# Changing a minibinder against the lactose-specific EIIA component

The target is the PTS system lactose-specific EIIA component from Lactococcus.

Target sequence: MANSEVVSFQLISIAGDAMGKLFEAMEASKKCEMTQAHALVQEGKALLNDAHNAQTSLLVADANGEKTDVNVLLIHAQDTLMNTVLAETFVNEMIALNDRINQLEAKLEKLGE

Starting binder sequence: GKSKEERKKEKVELILSSAGAKSEEAVDVVKFLREEMGMPDLAEKVEKIYLDYIRWLLSAAEKVAKQ

The predicted pose of the binder on its target:
Amino acid sequence: MANSEVVSFQLISIAGDAMGKLFEAMEASKKCEMTQAHALVQEGKALLNDAHNAQTSLLVADANGEKTDVNVLLIHAQDTLMNTVLAETFVNEMIALNDRINQLEAKLEKLGE
Amino acid sequence: GKSKEERKKEKVELILSSAGAKSEEAVDVVKFLREEMGMPDLAEKVEKIYLDYIRWLLSAAEKVAKQ
């Protein structure tokens, strides 16, 4: 029997870990460490997939007629997950922009030689 | 204290208040991305994420109301 409180704590924990990886990826991209930035994003995506699996277990239980206790903790967990999905979307765009900035800076350095 | 129906009503009101707050946030963020940043593709992705979450909140409110 799935416990919504346990799943909610799992969601919050996993989402927080994913957010941490995404921030690390952003910082790596600012330092031109693009291989590491992409690796960190993939780690964050894997953690988001784990959160989706935990969320799915509640949906399957509800579809099978088991009651899911919708409470403040579950709403907070879902909000945390939503914020992390937004962060991934923003971080992907920022890494792409940093890559373009890094390439332009390298080109400018060559011209100033 | 509080009856089961009062607790149910409070849960529904909390969820709907959260949906309203997210709707207002979504309007501001999406408009900023589209109009100020000139990033319509990002604005569209962000808008979808907000809408999916708001729809989930409304579904949750409906489930609580039926309990």
């Amino acid at each position: 029997m799935a416990n919504s409180e346990v799943v909610s704590f799992q969601l919050i924990s996993i989402a927080g870990d994913a957010m941490g990886k995404l921030f690390e990826a952003m910082e790596a991209s600012k330092k031109c460490e693009m291989t590491q930035a992409h690796a960190l994003v993939q780690e964050g995506k894997a953690l988001l997939n784990d959160a989706h699996n935990a969320q799915t277990s509640l949906l399957v239980a509800d579809a099978n007629g088991e009651k899911t206790d919708v409470n403040v903790l579950l709403i907070h967990a879902q909000d945390t997950l939503m914020n992390t999905v937004l962060a991934e979307t923003f971080v992907n765009e920022m890494i792409a922009l940093n890559d373009r900035i890094n390439q332009l800076e390298a080109k400018l350095e060559k011209l100033g030689e | 204290g509080k009856s089961k129906e009062e607790r149910k009503k409070e849960k529904v009101e909390l969820i709907l208040s959260s949906a309203g707050a997210k709707s207002e946030e979504a309007v501001d963020v999406v408009k900023f991305l589209r109009e100020e940043m000139g990033m319509p593709d990002l604005a569209e992705k962000v808008e979808k994420i907000y809408l999916d979450y708001i729809r989930w909140l409304l579904s949750a409110a409906e489930k609580v109301a039926k309990q």

All structures and outcomes here are computed predictions, and none has been tested in the laboratory.

## Along the binder's second helix

Q: What does Lys63→Asn do to the starting binder, our working design?

A: The variant is expected to be a weaker binder. Lys63 lies against the target's Asp62 and forms a salt bridge with it. Asparagine is shorter and uncharged, so it cannot keep that charge pair, which may be why the model no longer places the binder reliably. Lys63 stays.

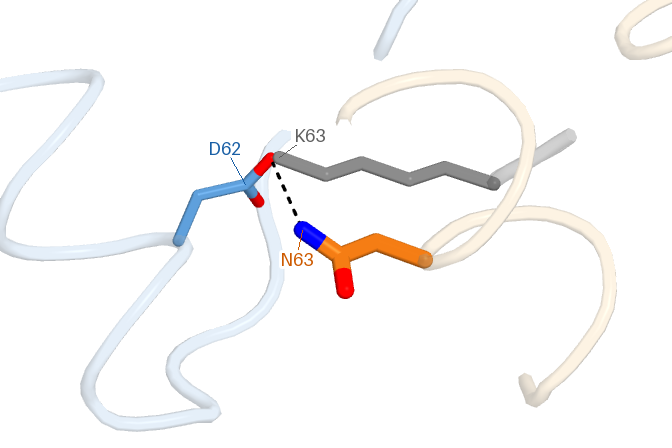
Binder Lys63→Asn beside target Asp62, with the old side chain in gray, the new one in orange and target residues in blue. Dashes in these pictures mark polar contacts in a single prediction; a bond that most other predictions lack is treated as absent in the text.

Q: How do Val46→Gln and Tyr53→Phe fare together?

A: Computed binding goes down, and the pair is dropped. Val46 rests on the target's Leu86 and Phe90, while Tyr53 meets its Gln78, Asp79 and Met82 and hydrogen-bonds to Asp79. Glutamine brings a polar group to a greasy patch, and phenylalanine lacks the hydrogen-bonding hydroxyl. With both changed and the pose uncertain, neither can be singled out.

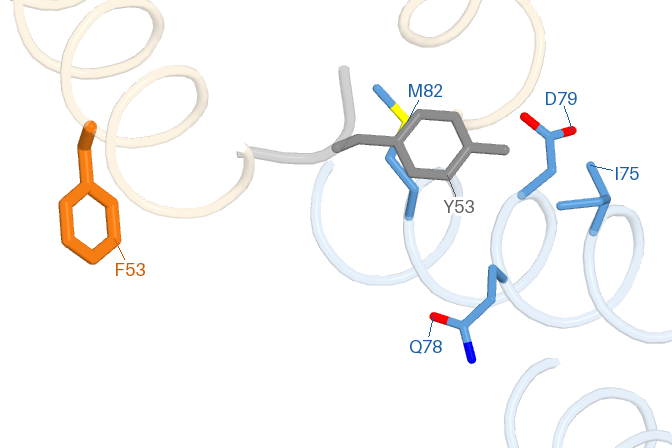
Tyr53→Phe, laid onto the earlier design's pose, with target Ile75, Gln78, Asp79 and Met82.

Q: What about Met39→Lys with Tyr50→Pro?

A: This variant is less likely to bind, by the model, and has no dependable pose. Met39, in a binder loop, only grazes the target's Glu93 and Leu97, whereas Tyr50 covers its Met82 and Leu86. Proline removes the ring and tends to disrupt helices, making it the likelier cause, though the round does not separate them. Neither is kept.

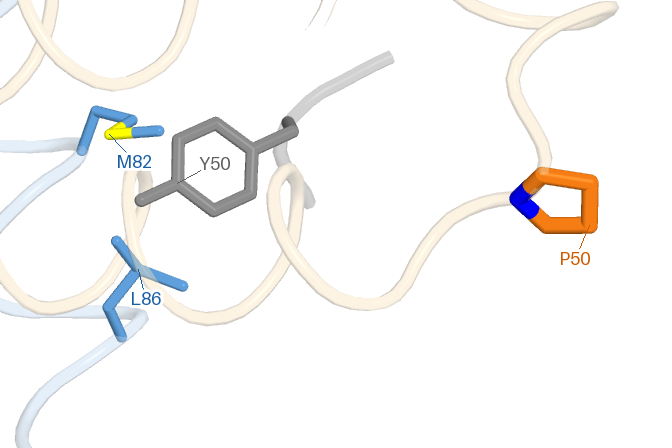
Tyr50→Pro, overlaid on the earlier design's pose, with target Met82 and Leu86.

Q: Can the binder trade a large side chain for a small one, Ile49→Ser?

A: The modelled interface deteriorates, so Ile49 remains. It nestles among the target's Met82, Val85 and Leu86, all nonpolar. Small, polar serine would probably leave that patch poorly covered, and the model finds no convincing placement for the variant.

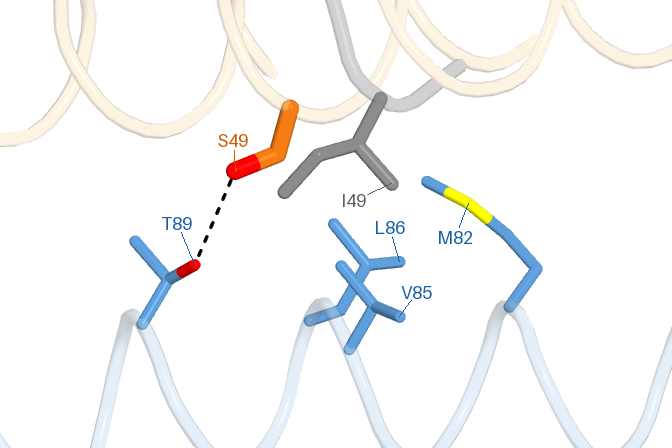
Ile49→Ser near target Met82, Val85, Leu86 and Thr89.

## The binder's first helix

Q: What follows from Lys11→His?

A: Computed binding is essentially unchanged, and the working design stands. Lys11 forms a salt bridge with the target's Asp69 and a hydrogen bond to its Val70 backbone; histidine merely brushes Val70 and Val72. Elsewhere, binder Trp56 and Ala60 gain contact with target Leu74 and Val70 respectively, while Tyr53 loses its bond to the Asp79 backbone. The lysine's polar links appear dispensable.

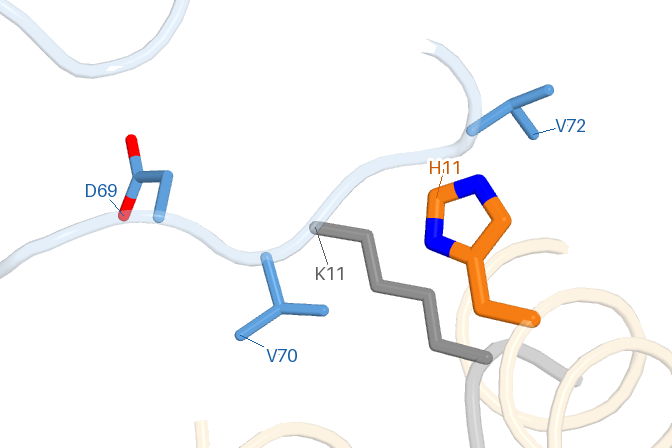
Lys11→His beside target Asp69, Val70 and Val72.

Q: Do Lys9→Arg and Ser17→Ala make a difference?

A: The pair comes out level in the prediction and is not carried forward. Neither position touches the target consistently, before or after, which probably explains the tie. Other contacts shift: Trp56 reaches the target's Leu74, Ile15 leaves its Ile75, and Tyr53 loses the bond to its Asp79 backbone.

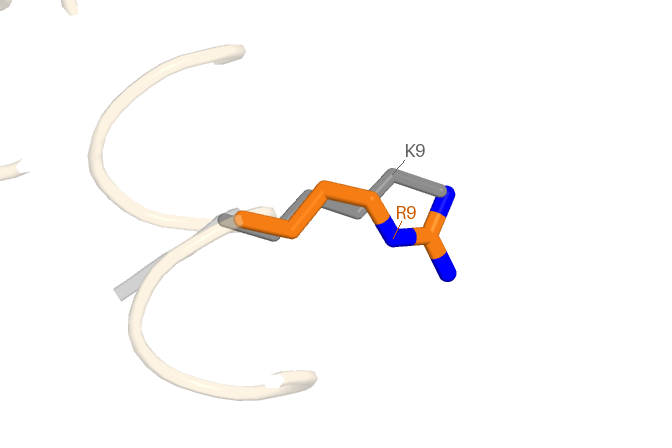
Lys9→Arg, with no target residue near enough to be drawn.

## The middle of the second helix

Q: What happens with Tyr50→Met alone?

A: The design comes out behind in the prediction, with its placement in doubt, and is set aside. Methionine is hydrophobic, but it is a flexible chain where tyrosine offers the target's Met82 and Leu86 a broad, rigid ring. Greasiness alone does not seem to be enough here.

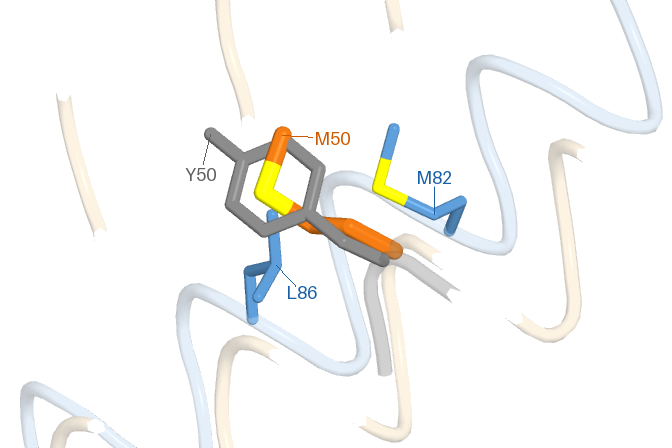
Tyr50→Met with target Met82 and Leu86.

Q: And Tyr50→Phe?

A: Computed binding holds about steady. Phenylalanine covers the target's Met82 and Leu86 as tyrosine does, although binder Leu57 loses touch with target Ile75. Set beside methionine, this suggests that the aromatic ring matters and the hydroxyl adds little. The working design keeps Tyr50.

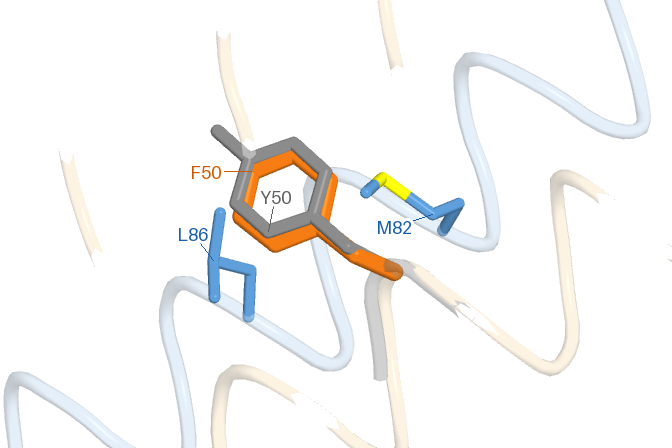
Tyr50→Phe against target Met82 and Leu86.

Q: How does Lys45→Arg, which preserves the positive charge, turn out?

A: It is expected to be a weaker binder, so Lys45 stays. The lysine lies along the target's Thr89 and forms a salt bridge with its Glu93. Arginine could in principle do both, yet the model cannot settle on a pose. Its bulkier tip may fit badly, but the contacts do not explain the result.

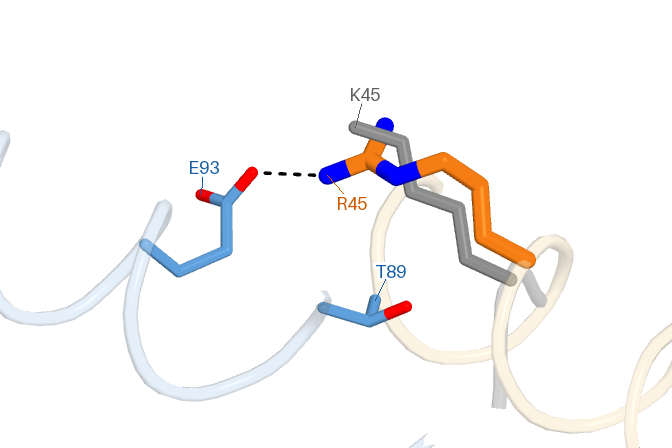
Lys45→Arg near target Thr89 and Glu93.

## The target's Asp79 and the loop around Val70

Q: What does the same swap do on the first helix, as Lys22→Arg?

A: The modelled interface improves, and Arg22 joins the working design. Lys22 forms a salt bridge with the target's Asp79. Arginine keeps it, while also lying against Met82 and hydrogen-bonding to Asn83; binder Trp56 picks up target Leu74 as well. Arginine's broad tip can serve several partners at once, which probably suits this cluster.

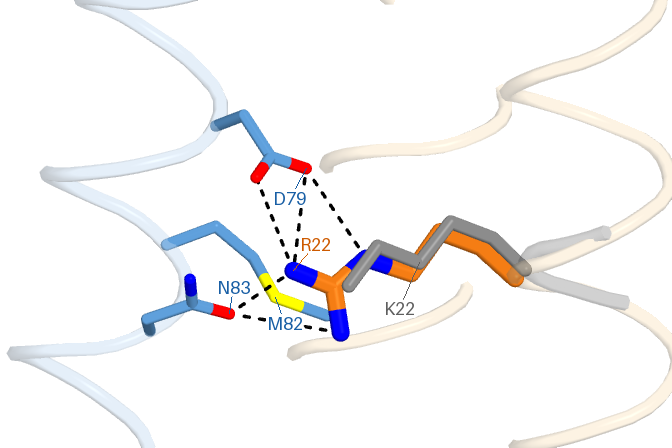
Lys22→Arg with target Asp79, Met82 and Asn83.

Q: With Arg22 in place, what comes of Lys11→Leu?

A: The variant is more likely to bind, by the model, and Leu11 is carried forward. In the working design, Lys11 offers just its hydrogen bond to the target's Val70 backbone. Leucine instead sits against Asn71, and binder Lys63 gains a bond to the target's Thr68 backbone. Since histidine made no difference, the benefit may come from leucine's nonpolar shape more than from removing lysine.

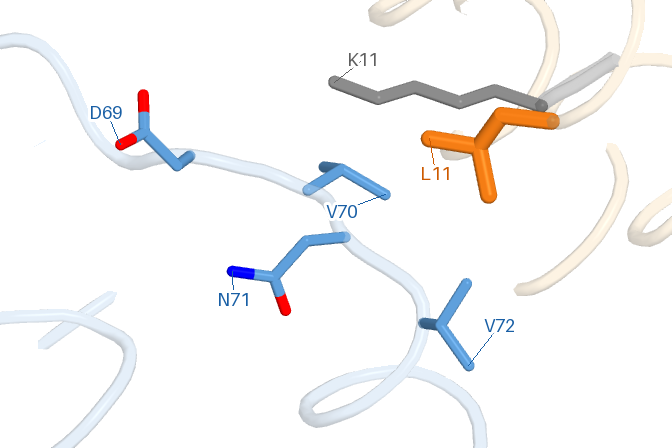
Lys11→Leu beside target Asp69, Val70, Asn71 and Val72.

Q: Does Gln67→Asn, at the binder's C-terminus, matter?

A: The prediction is a near tie, and Gln67 remains. Glutamine skims the target's Thr68, Asp69 and Val70, and the shorter asparagine skims its Lys67 instead. Binder Lys63 also loses contact with target Val70. Trading one glancing touch for another at a chain end plausibly changes little.

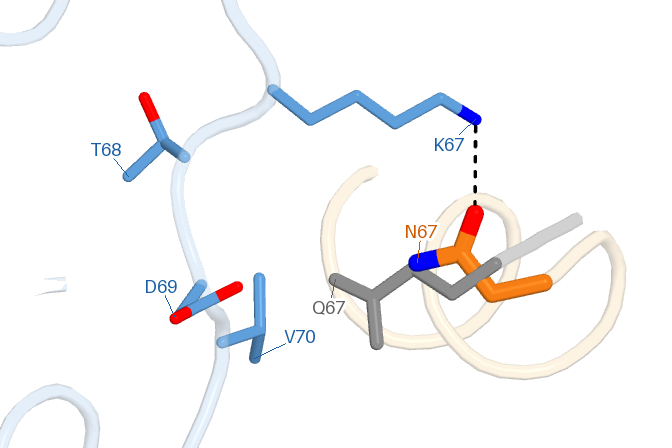
Binder Gln67→Asn near target Lys67, Thr68, Asp69 and Val70.

## Across the target's face, from Phe90 to Val70

Q: What is the effect of Leu33→Glu together with Tyr50→Leu?

A: Computed binding goes down sharply, leaving no trustworthy pose, and both are discarded. Leu33, on the first helix, touches the target's Phe90, so glutamate brings a charge to a nonpolar surface. Leucine at 50 takes the aromatic ring away from the target's Met82 and Leu86, as methionine did. Either change or both could be responsible.

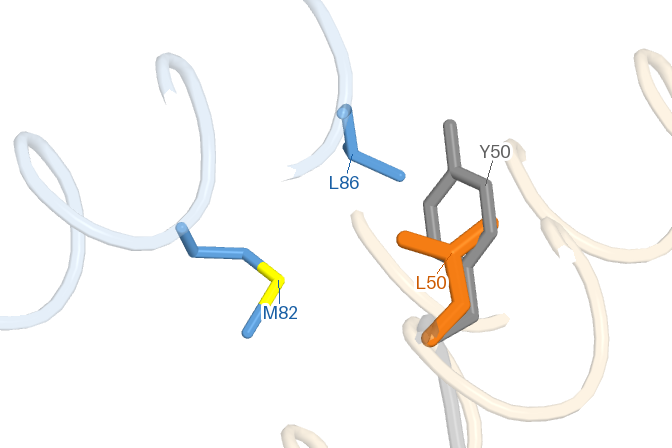
Tyr50→Leu with target Met82 and Leu86.

Q: How does Leu42→Phe compare?

A: It is expected to bind about as well, and Leu42 stays. Leucine, on the second helix, contacts the target's Phe90 and Glu93; phenylalanine keeps both and adds Thr89. Binder Lys45 also gains target Thr89, and Leu11 gains target Val72. There seems to be room for a ring, but extra contacts need not bring a predicted advantage.

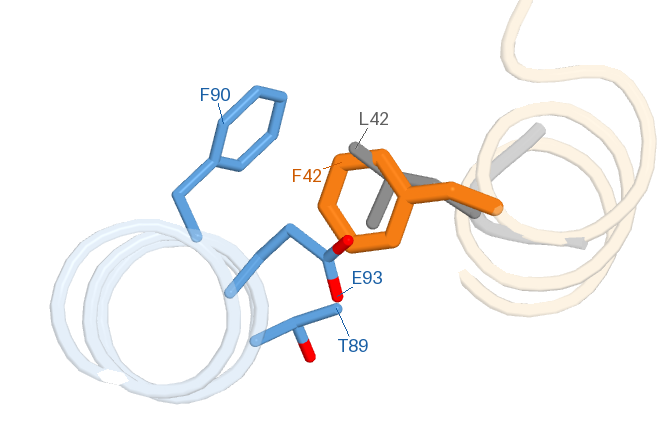
Leu42→Phe with target Thr89, Phe90 and Glu93.

Q: Back on the first helix, what does Ile15→Glu do?

A: The variant comes out far behind in the prediction and is dropped. Ile15 rests against the target's Ile75. Glutamate still touches that residue, but binder Leu57 no longer does. A charged group pressed against a hydrocarbon side chain probably gives up water without finding a partner, so a contact can persist while its chemistry becomes unfavorable.

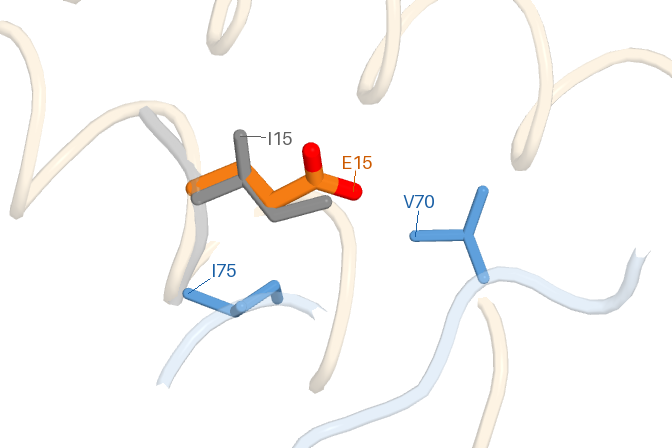
Ile15→Glu near target Val70 and Ile75.

Q: What about Tyr53→Gln?

A: The design is less likely to bind, by the model, so Tyr53 is retained. Glutamine hydrogen-bonds to the target's Gln78 and still meets Met82, but it loses tyrosine's contact with Asp79, including the bonds to that residue's side chain and backbone. Tyrosine's combination of ring and hydroxyl seems to suit this partly polar, partly greasy spot.

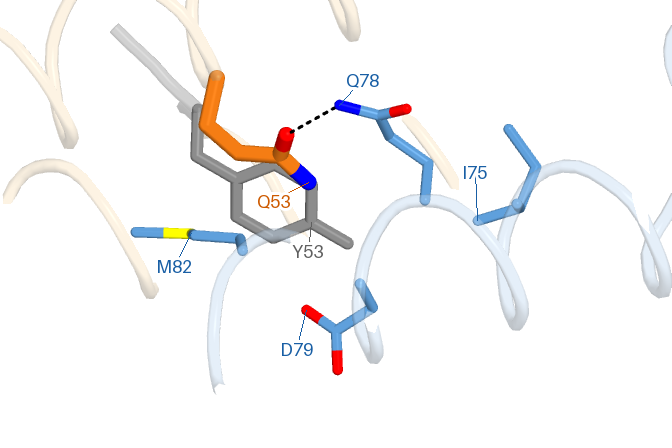
Tyr53→Gln with target Ile75, Gln78, Asp79 and Met82.

Q: What happens when a side chain grows, as in Ala60→Phe?

A: The modelled interface deteriorates badly, and Ala60 stays. Alanine, on the second helix, sits against the target's Val70, whereas phenylalanine meets Leu74. Binder Trp56 loses both Leu74 and Ile75, and Ile49 loses Met82. New contacts from Leu11 to target Val70 and from Leu14 to target Val72 do not compensate. The ring probably crowds Trp56 and shifts the helix.

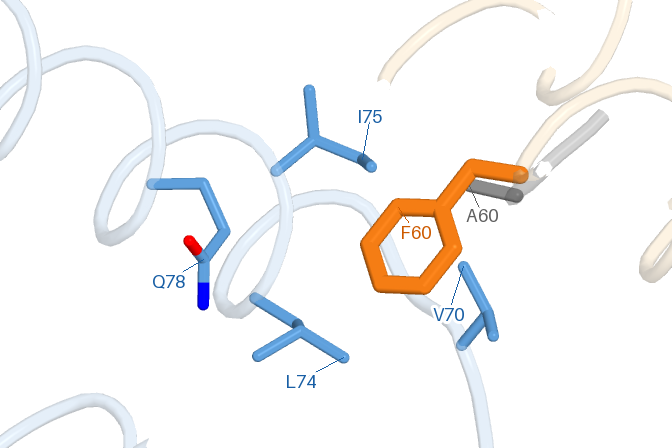
Ala60→Phe among target Val70, Leu74, Ile75 and Gln78.

## The first helix opposite Asp79

Q: How do Ser18→Arg and Leu51→Glu fare as a pair?

A: The variant is expected to be a stronger binder, and both changes enter the working design. Ser18 has no lasting contact with the target, but Arg18 forms a salt bridge with its Asp79, alongside Arg22. Leu11 also reaches target Val72. Position 51 stays clear of the target with either side chain. The new bridge is the likelier explanation, though neither change is tried alone.

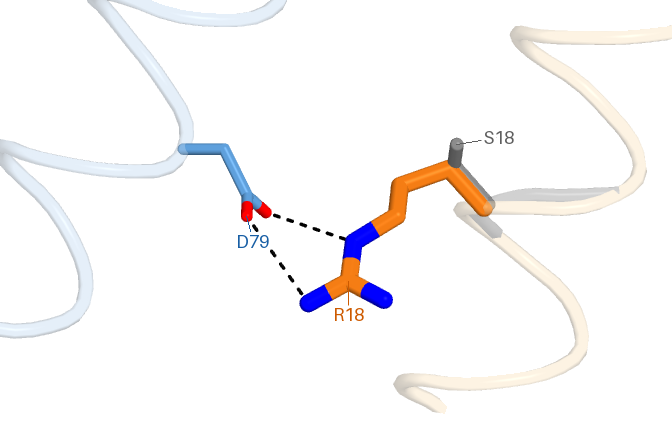
Ser18→Arg beside target Asp79.

Q: With Arg18 present, what does the reversal Arg22→Lys do?

A: Computed binding goes down, so Arg22 is kept. Lysine holds the salt bridge to the target's Asp79 and the contact with Met82, but loses the hydrogen bond to Asn83. Binder Leu11 also leaves target Asn71 and Val72, while Lys45 and Val46 gain target Thr89 and Leu86 respectively. Both comparisons at position 22 suggest that arginine supplies more than charge.

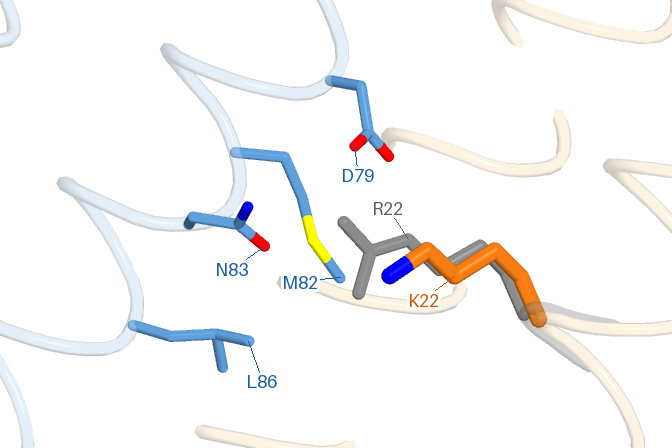
Arg22→Lys with target Asp79, Met82, Asn83 and Leu86.

## What this target wants from a binder

The best design carries Lys11→Leu, Ser18→Arg, Lys22→Arg and Leu51→Glu. It comes out far ahead of the starting binder in the prediction, with a confidently modelled interface.

Its sequence: GKSKEERKKELVELILSRAGARSEEAVDVVKFLREEMGMPDLAEKVEKIYEDYIRWLLSAAEKVAKQ

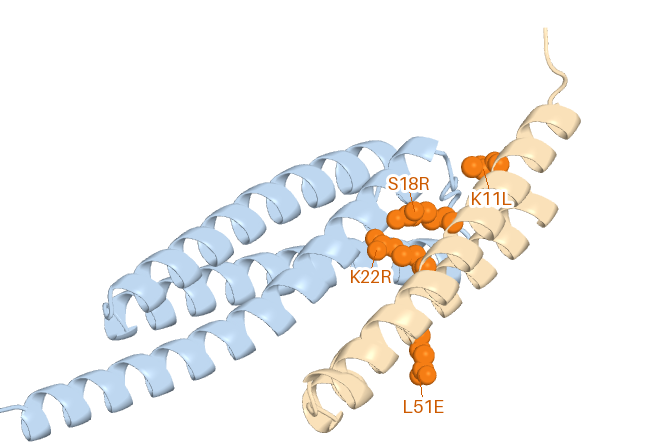
The whole final complex, with the target pale blue, the binder pale orange and the side chains that differ from the start as orange spheres.

The predictions favor nonpolar cover along the target's helical face. Binder Ile15, Trp56 and Leu57 gather around target Ile75; Ile49 and an aromatic ring at 50, tyrosine or phenylalanine, cover Met82 and Leu86; and Leu33, Leu42 and Val46 meet Phe90. By the target's loop, they favor leucine at binder position 11 and a small residue at 60.

The target's Asp79 is the polar center. The favored design surrounds it with Tyr53, Arg18 and Arg22, with Arg22 also reaching target Asn83. Lysine is preferred to asparagine at binder position 63, opposite target Asp62, and to arginine at 45.

The predictions argue against a charge at binder position 15, a small polar residue at 49, loss of the ring at 50 or 53, and added bulk at 60. They favor side chains that match both the shape and the chemistry of the target surface they face.